# Shaping a nanobody against a bacterial thioesterase family protein

The target is a thioesterase family protein from a Bacteroidales bacterium.

Target sequence: MKPSLTIDLHLEKKIKSEAKHSAMSYGSGLVDVFSTPAMVAHMEQTCNELLLEHMEETETSVGIEICVKHVKATPIGDYITCKAKITEIVKNKITFSVESYDSKGKIGEGIHKRAIINKELFLQGLKN

The binder is a 112-residue nanobody with this starting sequence: EVQLVESGGGLVQAGGSLRLSCVASGIILKNNVMAWYRQPPGNERDWVATIVDEGTSYADSVKGRFTVSRDNAKNTLYLQMNSLEPEDTATYYCWDRNNRIWGQGTLVTVSS

The predicted pose of the binder on its target:
Amino acid sequence: MKPSLTIDLHLEKKIKSEAKHSAMSYGSGLVDVFSTPAMVAHMEQTCNELLLEHMEETETSVGIEICVKHVKATPIGDYITCKAKITEIVKNKITFSVESYDSKGKIGEGIHKRAIINKELFLQGLKN
Amino acid sequence: EVQLVESGGGLVQAGGSLRLSCVASGIILKNNVMAWYRQPPGNERDWVATIVDEGTSYADSVKGRFTVSRDNAKNTLYLQMNSLEPEDTATYYCWDRNNRIWGQGTLVTVSS
Repeated sequence: MKPSLTIDLHLEKKIKSEAKHSAMSYGSGLVDVFSTPAMVAHMEQTCNELLLEHMEETETSVGIEICVKHVKATPIGDYITCKAKITEIVKNKITFSVESYDSKGKIGEGIHKRAIINKELFLQGLKN
Repeated sequence: EVQLVESGGGLVQAGGSLRLSCVASGIILKNNVMAWYRQPPGNERDWVATIVDEGTSYADSVKGRFTVSRDNAKNTLYLQMNSLEPEDTATYYCWDRNNRIWGQGTLVTVSS
């Protein structure tokens, strides 16, 4: 973990919702809207990318907790913005606030936690 | 050959502004995680700012004064530096995280 890793670091990430993001495509619903699994994936990607310049070359991060509400439906074709901010750092565990917006306002929010780990040691541990 | 070439550094008085450019060749910057770093004289290279797509992240010491941006058509990363302070004196480096490539740096000197 680098010294530049501090509370209140933030990143926004914008994507266009496409058919691959729909509830029908994930099998999580019968309506062709931006899905909850796609929102979660976008939130995790945003948090991971926020960390990239603040980790050592031998490190990576893994998601360990996601607790969010998806409170508004968004039609496919609209843009989604995720806002991620670091709210807590305890040893190697990083807590984020995450919020997602479409063109009309907030569509979801919650918390995400990631652990920064040594990549090779983590992968070796999975083989046992 | 893959290169990042920084330009726009120079001598400026405190309170002044500069715009740094980083032109890429042999790679495409679009969709890459790009960053600016700086190395003050006699010190280590410090993170300044990151850009991912349209999203940006800044070190506390430059927040509100510096703006990172990119022009995909020109394959160029920018750092707009306003309200410069003597503590901003450093060699500024462009970093492409995806390709793990540094530029050669451009010197910024801020006089009091």

Numbering runs sequentially along each chain. The target site combines a helical stretch bearing Glu49 and Leu52, the adjoining loop residues Glu53 and His54, and a strand from Leu9 to Lys14. Every structure and binding outcome here is computed, and none is measured.

Initially, the binder's Ala35, Tyr37, Trp47, Trp95 and Arg97 gather around target Glu53. Val33 in CDR1 rests against target Leu52, while CDR2 lies along the strand.

## CDR1 at the helix, CDR2 at the strand

The first candidate changes Val33 to Thr, Asp53 to Ser and Ser57 to Tyr, which appears to impair predicted binding severely. Originally, Asp53 forms a salt bridge with target Lys13 and Ser57 hydrogen-bonds to the backbone of target His10. The variant cannot be placed reliably, and no single substitution can be blamed.

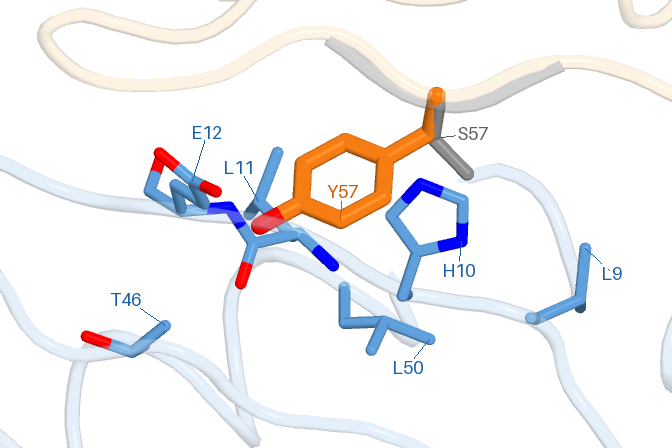
Ser57 to Tyr, overlaid on the earlier pose near target Leu9 to Glu12, with the old side chain gray, the new one orange and target residues blue. In every panel, a dashed line is a polar contact in that particular model; a bond that most other predictions lack is treated as absent in the text.

With Val33 to His alone, the binder is predicted to bind more strongly than the starting design. Histidine keeps valine's contact with target Leu52 and adds packing and hydrogen bonds to target Glu49 and Glu53, although binder Trp47 leaves target Ser4. A ring that donates hydrogen bonds plausibly suits this acidic patch. His33 is carried forward.

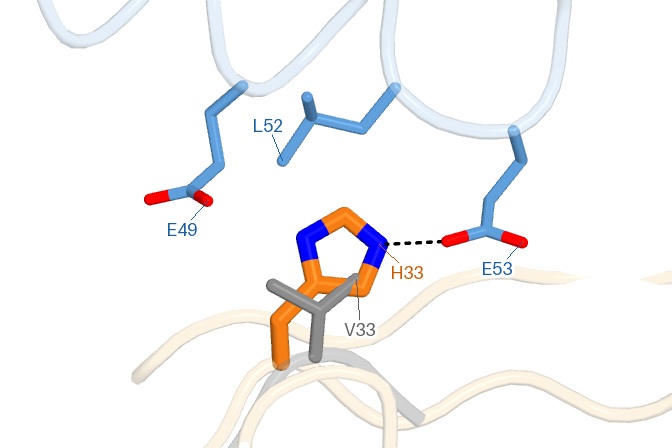
Val33 to His beside target Glu49, Leu52 and Glu53.

When Asp53 to Glu, Gly55 to Thr and Ser57 to Ala are combined, predicted binding falls sharply. In the best design so far, Asp53 and Gly55 only graze the strand, while Ser57 bonds to the backbone of target His10. Alanine lacks serine's hydroxyl, but without a dependable pose the cause remains open.

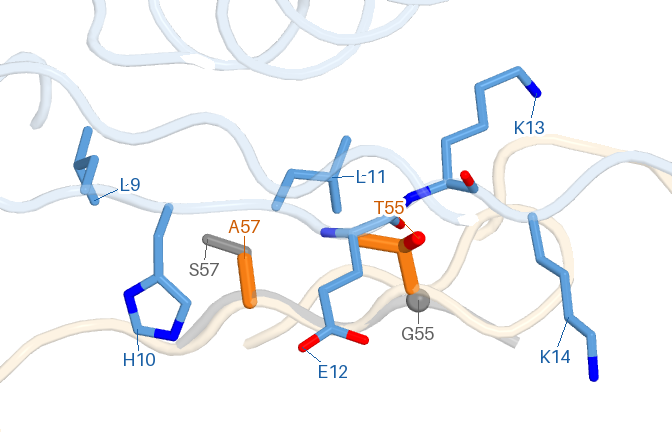
Ser57 to Ala and Gly55 to Thr, overlaid on the earlier pose along target Leu9 to Lys14.

## CDR3 and the acidic loop

By the model's reckoning, the candidate with Asp53 to Glu, Thr56 to Arg and Arg97 to Tyr is a much weaker binder than the best design so far. The CDR2 positions remain peripheral. Tyr97 still lies against target Leu52 but loses arginine's hydrogen bond to that backbone and its salt bridge to target Glu53. Binder Thr50 gains a bond to that glutamate as Tyr37 loses its own, and His33 no longer bonds to target Glu49. Removing the positive charge may unsettle this network.

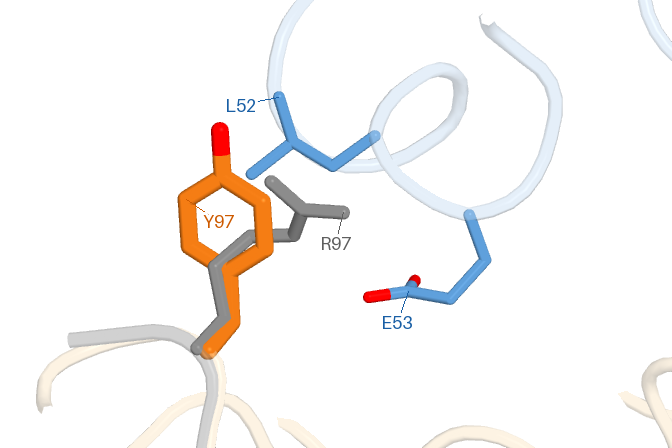
Arg97 to Tyr beside target Leu52 and Glu53.

Changing His33 to Met, Trp95 to Asn and Arg100 to Asn appears to weaken modelled binding greatly. All the original side chains engage target glutamates: His33 bonds to Glu49 and Glu53, Trp95 bonds to Glu53, and Arg100 pairs with Glu57. No trustworthy pose emerges, perhaps because so much polar complementarity goes at once.

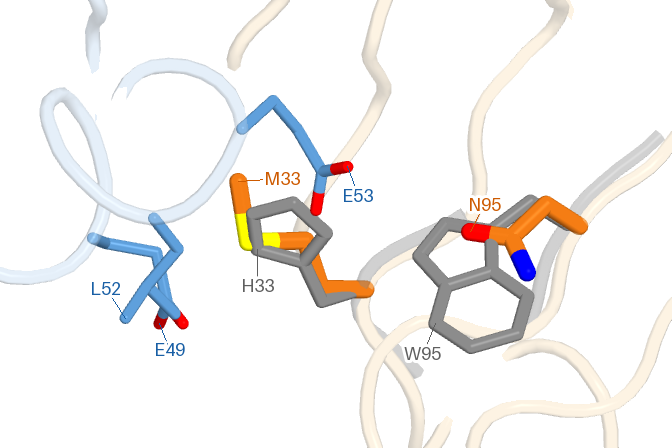
His33 to Met and Trp95 to Asn, overlaid on the earlier pose near target Glu49, Leu52 and Glu53.

## Between strand and helix

The next candidate, Gly55 to Thr alone, is expected to bind far more weakly than the best design so far. Glycine just brushes target Leu11 and Glu12, and the threonine variant has no reliable placement. A side chain branched close to the backbone may crowd the strand or distort CDR2.

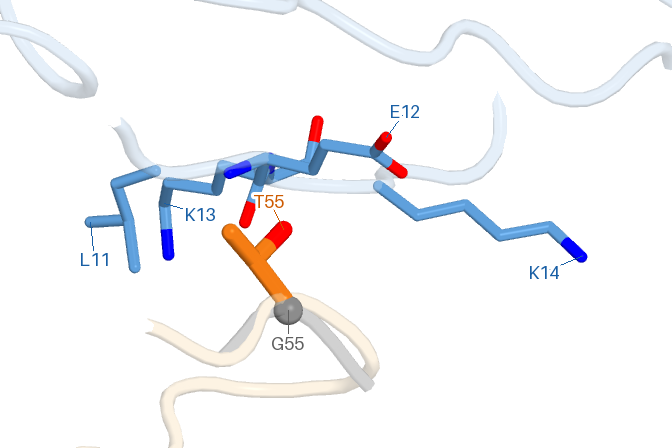
Gly55 to Thr, overlaid on the earlier pose near target Leu11 to Lys14.

With His33 to Lys, Asp53 to Asn and Gly55 to His, predicted binding drops steeply. Lysine offers charge to the target glutamates but gives up the ring that packs against them, while histidine adds bulk beside the strand. The pose is uncertain, and these effects cannot be separated.

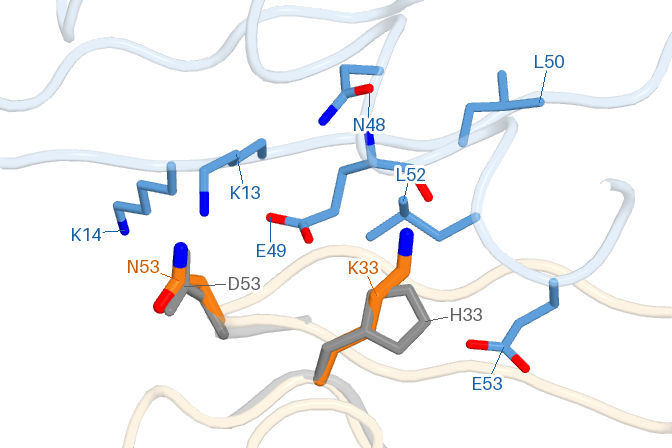
His33 to Lys and Asp53 to Asn, overlaid on the earlier pose near target Lys13, Lys14, Glu49 and Glu53.

The model rates the His33 to Thr variant a weaker binder than the best design so far. Threonine scarcely reaches target Glu53 and loses histidine's hydrogen bonds and packing, so it is probably too short. Binder Asp53 also ends up near the like charge of target Glu49.

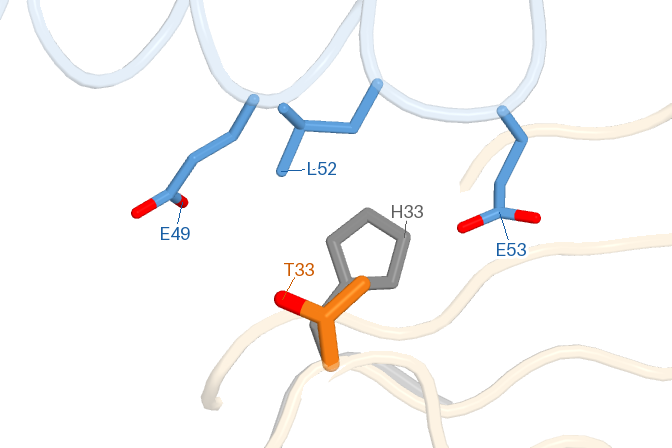
His33 to Thr beside target Glu49, Leu52 and Glu53.

Together, Ala35 to Lys, Thr50 to Val and Val52 to Tyr appear to leave predicted binding about the same. The pose shifts. Lys35 turns alanine's packing on target Glu53 into a salt bridge, Val50 makes no steady contact, and Tyr52 exchanges target Leu11 for Lys13. Binder Glu54 gains bonds to target Lys13 and Lys20, but His33 loses its packing on the helix and its bond to target Glu53. Gains and losses may cancel, and the substitutions are not kept.

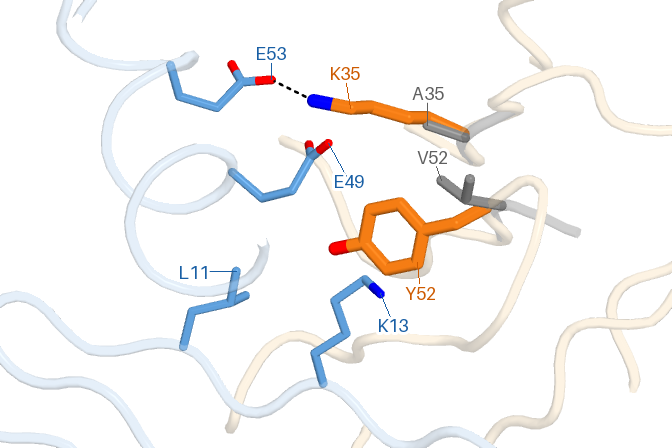
Val52 to Tyr and Ala35 to Lys near target Leu11, Lys13, Glu49 and Glu53, with the old binder overlaid on the new pose.

A candidate with Gly55 to Ser, Thr56 to Val and Arg100 to Lys is predicted to bind more strongly than the best design so far. Ser55 packs against target Glu12 and hydrogen-bonds to its backbone, while Val56 only skims target His10. Lys100 gives up the salt bridge to target Glu57, and binder Glu54 and Ser57 lose their bonds to target Lys14 and His10, respectively. Trp47 regains target Ser4. Serine's hold on the strand is a plausible source of the gain, though it is not isolated. All three substitutions are carried forward.

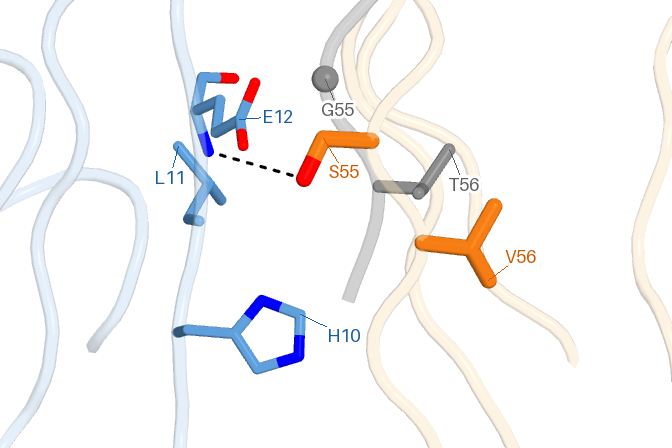
Gly55 to Ser and Thr56 to Val beside target His10, Leu11 and Glu12.

## Contacts with the target backbone

On changing Asp53 to Ser, Val56 to Thr and Arg97 to His, computed binding goes far down. In the best design so far, Asp53 now bonds to the backbone of target Lys14, and Arg97 engages target Leu52 and Glu53. Shorter, mostly neutral histidine may replace arginine poorly, but the new contacts are too uncertain to tell.

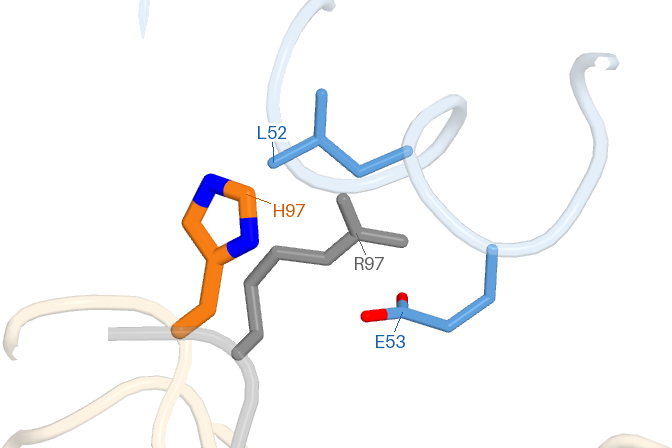
Arg97 to His beside target Leu52 and Glu53.

By the model's estimate, His33 to Leu, Asp53 to Glu and Ser55 to His make a much weaker binder than the best design so far. Leu33 touches target Glu53, but its side chain cannot hydrogen-bond. The new CDR2 residues stay near target Lys14 and Glu12 yet lose the bonds to their backbones. Proximity alone seems a poor substitute for those polar contacts.

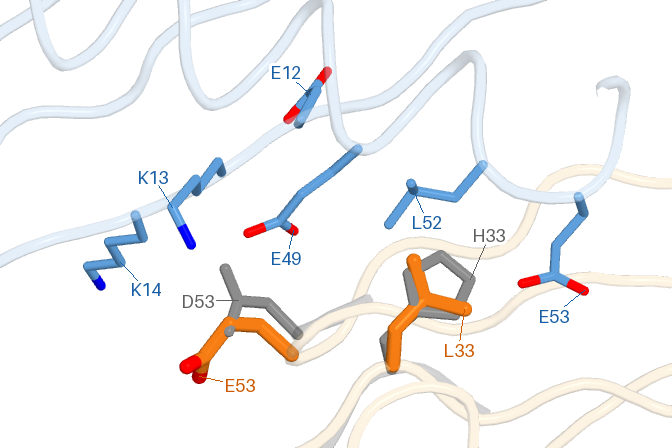
His33 to Leu and Asp53 to Glu near target Lys13, Lys14, Glu49, Leu52 and Glu53.

Ser55 to Arg alone appears to impair predicted binding heavily. Arginine might seem a natural partner for target Glu12, but serine's hydrogen bond is to that residue's backbone. No convincing pose results. As with threonine earlier, the side chain may be too large for this position.

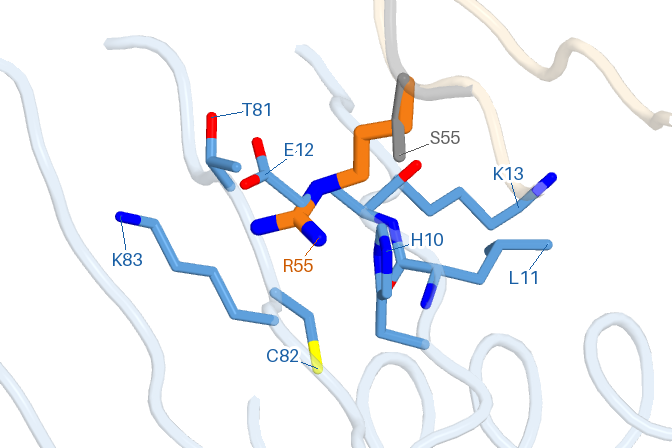
Ser55 to Arg, overlaid on the earlier pose near target His10 to Lys13 and Thr81 to Lys83.

With Arg97 to Tyr alone, the nanobody is expected to bind far more weakly than the best design so far. This isolates a substitution previously seen in combination. The variant cannot be positioned with confidence, but neutral tyrosine cannot reproduce the salt bridge to target Glu53, a likely reason for the loss.

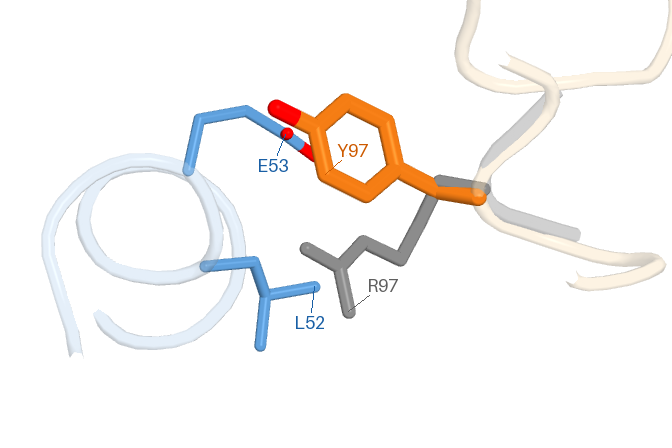
Arg97 to Tyr, overlaid on the earlier pose beside target Leu52 and Glu53.

## The combined CDR1 and CDR2 surface

After His33 to Val, Ser55 to Gly and Val56 to Thr, predicted binding declines greatly. These reversions leave only Lys100 different from the start. Binder Asp53 and Ser57 recover their original bonds to target Lys13 and His10. This apparently cannot repay the lost bonds to target Glu49 and Glu53 and to the backbone at Glu12 and Lys14.

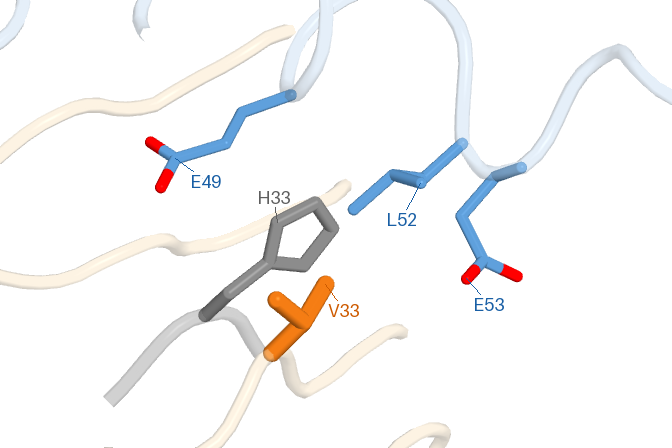
His33 to Val beside target Glu49, Leu52 and Glu53.

The model judges the candidate with Val52 to Pro, Asp53 to Pro and Ser57 to Gln a far weaker binder than the best design so far. Val52 normally nestles against target Leu11 and Glu49, and Asp53 bonds to the backbone of target Lys14. Consecutive prolines could reshape CDR2, though no reliable pose shows this.

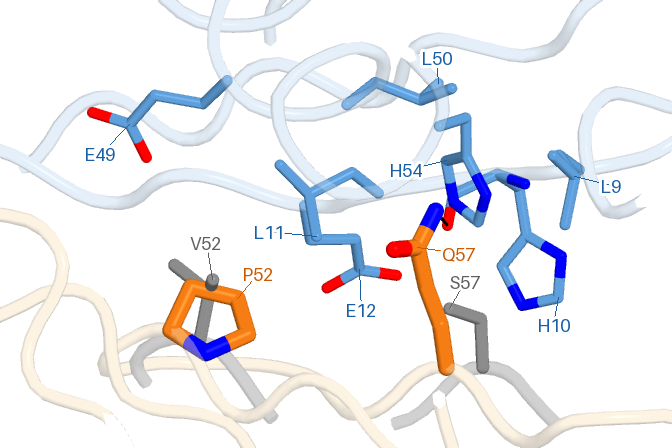
Ser57 to Gln and Val52 to Pro near target Leu9 to Glu12, Glu49 and His54.

Combining His33 to Thr, Ser55 to Gly and Val56 to Thr appears to reduce modelled binding sharply. Thr33 bonds to target Glu49 but loses Leu52 and Glu53, and Gly55 loses the backbone bond at target Glu12. CDR2 regains salt bridges to target Lys13 and Lys14 and its bond to His10, seemingly without compensating.

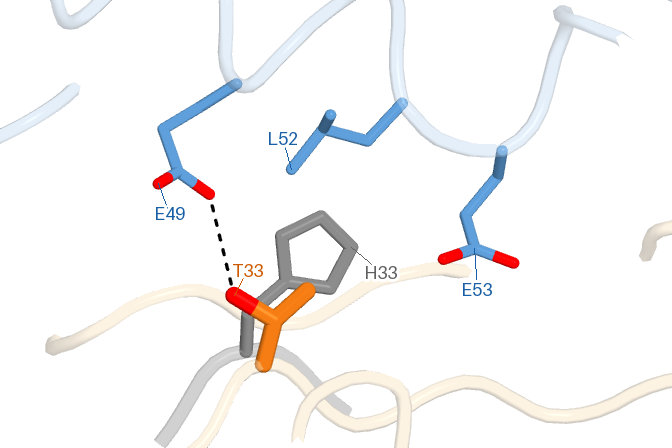
His33 to Thr near target Glu49, Leu52 and Glu53.

With His33 to Thr alone, leaving Ser55 and Val56 in place, the candidate is predicted to bind far more weakly than the best design so far. Threonine again bonds only to target Glu49, while binder Ser57 regains its bond to target His10. Histidine's advantage therefore probably lies in its packing and its reach to target Glu53.

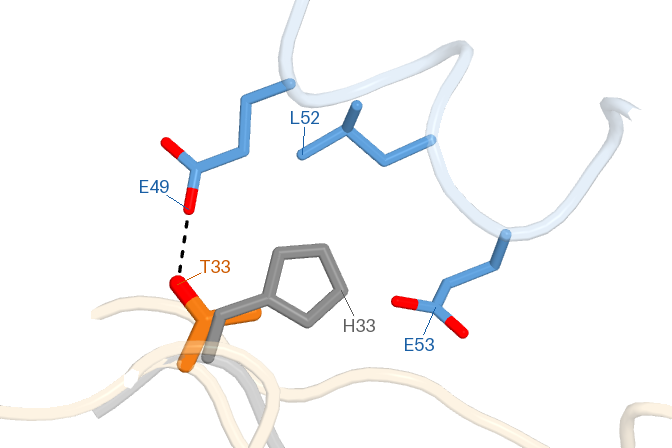
The single His33 to Thr substitution beside target Glu49, Leu52 and Glu53.

## The interface as a whole

The best design overall carries Val33 to His, Gly55 to Ser, Thr56 to Val and Arg100 to Lys. It is predicted to bind far better than the start, with a confidently modelled interface.

Final sequence: EVQLVESGGGLVQAGGSLRLSCVASGIILKNNHMAWYRQPPGNERDWVATIVDESVSYADSVKGRFTVSRDNAKNTLYLQMNSLEPEDTATYYCWDRNNKIWGQGTLVTVSS

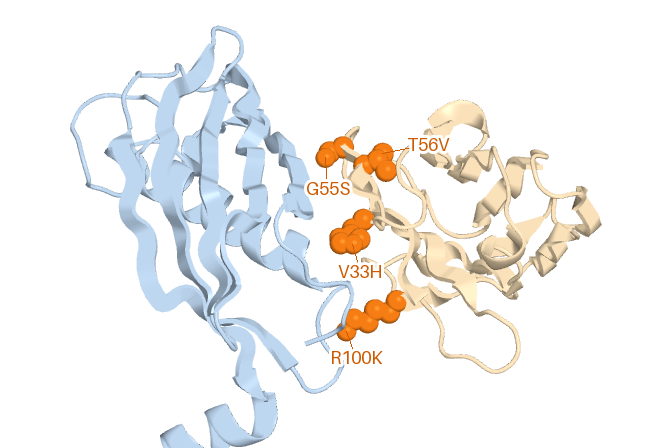
The final complex, with the target pale blue, the binder pale orange and side chains that differ from the start as orange spheres.

The predictions favor a binder that surrounds target Glu53 with hydrogen-bond donors and positive charge. Single substitutions support histidine at binder position 33, spanning target Glu49, Leu52 and Glu53, and arginine at 97. Binder Tyr37 and Trp95 complete the polar network, while Trp47 and Val52 supply packing, although none of these is tested alone.

Along the strand, the predictions favor a small residue at binder position 55, with Ser55 and Asp53 bonding to the target backbone in the best design. Positions 56 and 100 make little direct contact there. The changes to avoid are threonine or arginine at 55, shorter side chains such as valine or threonine at 33, and tyrosine in place of Arg97.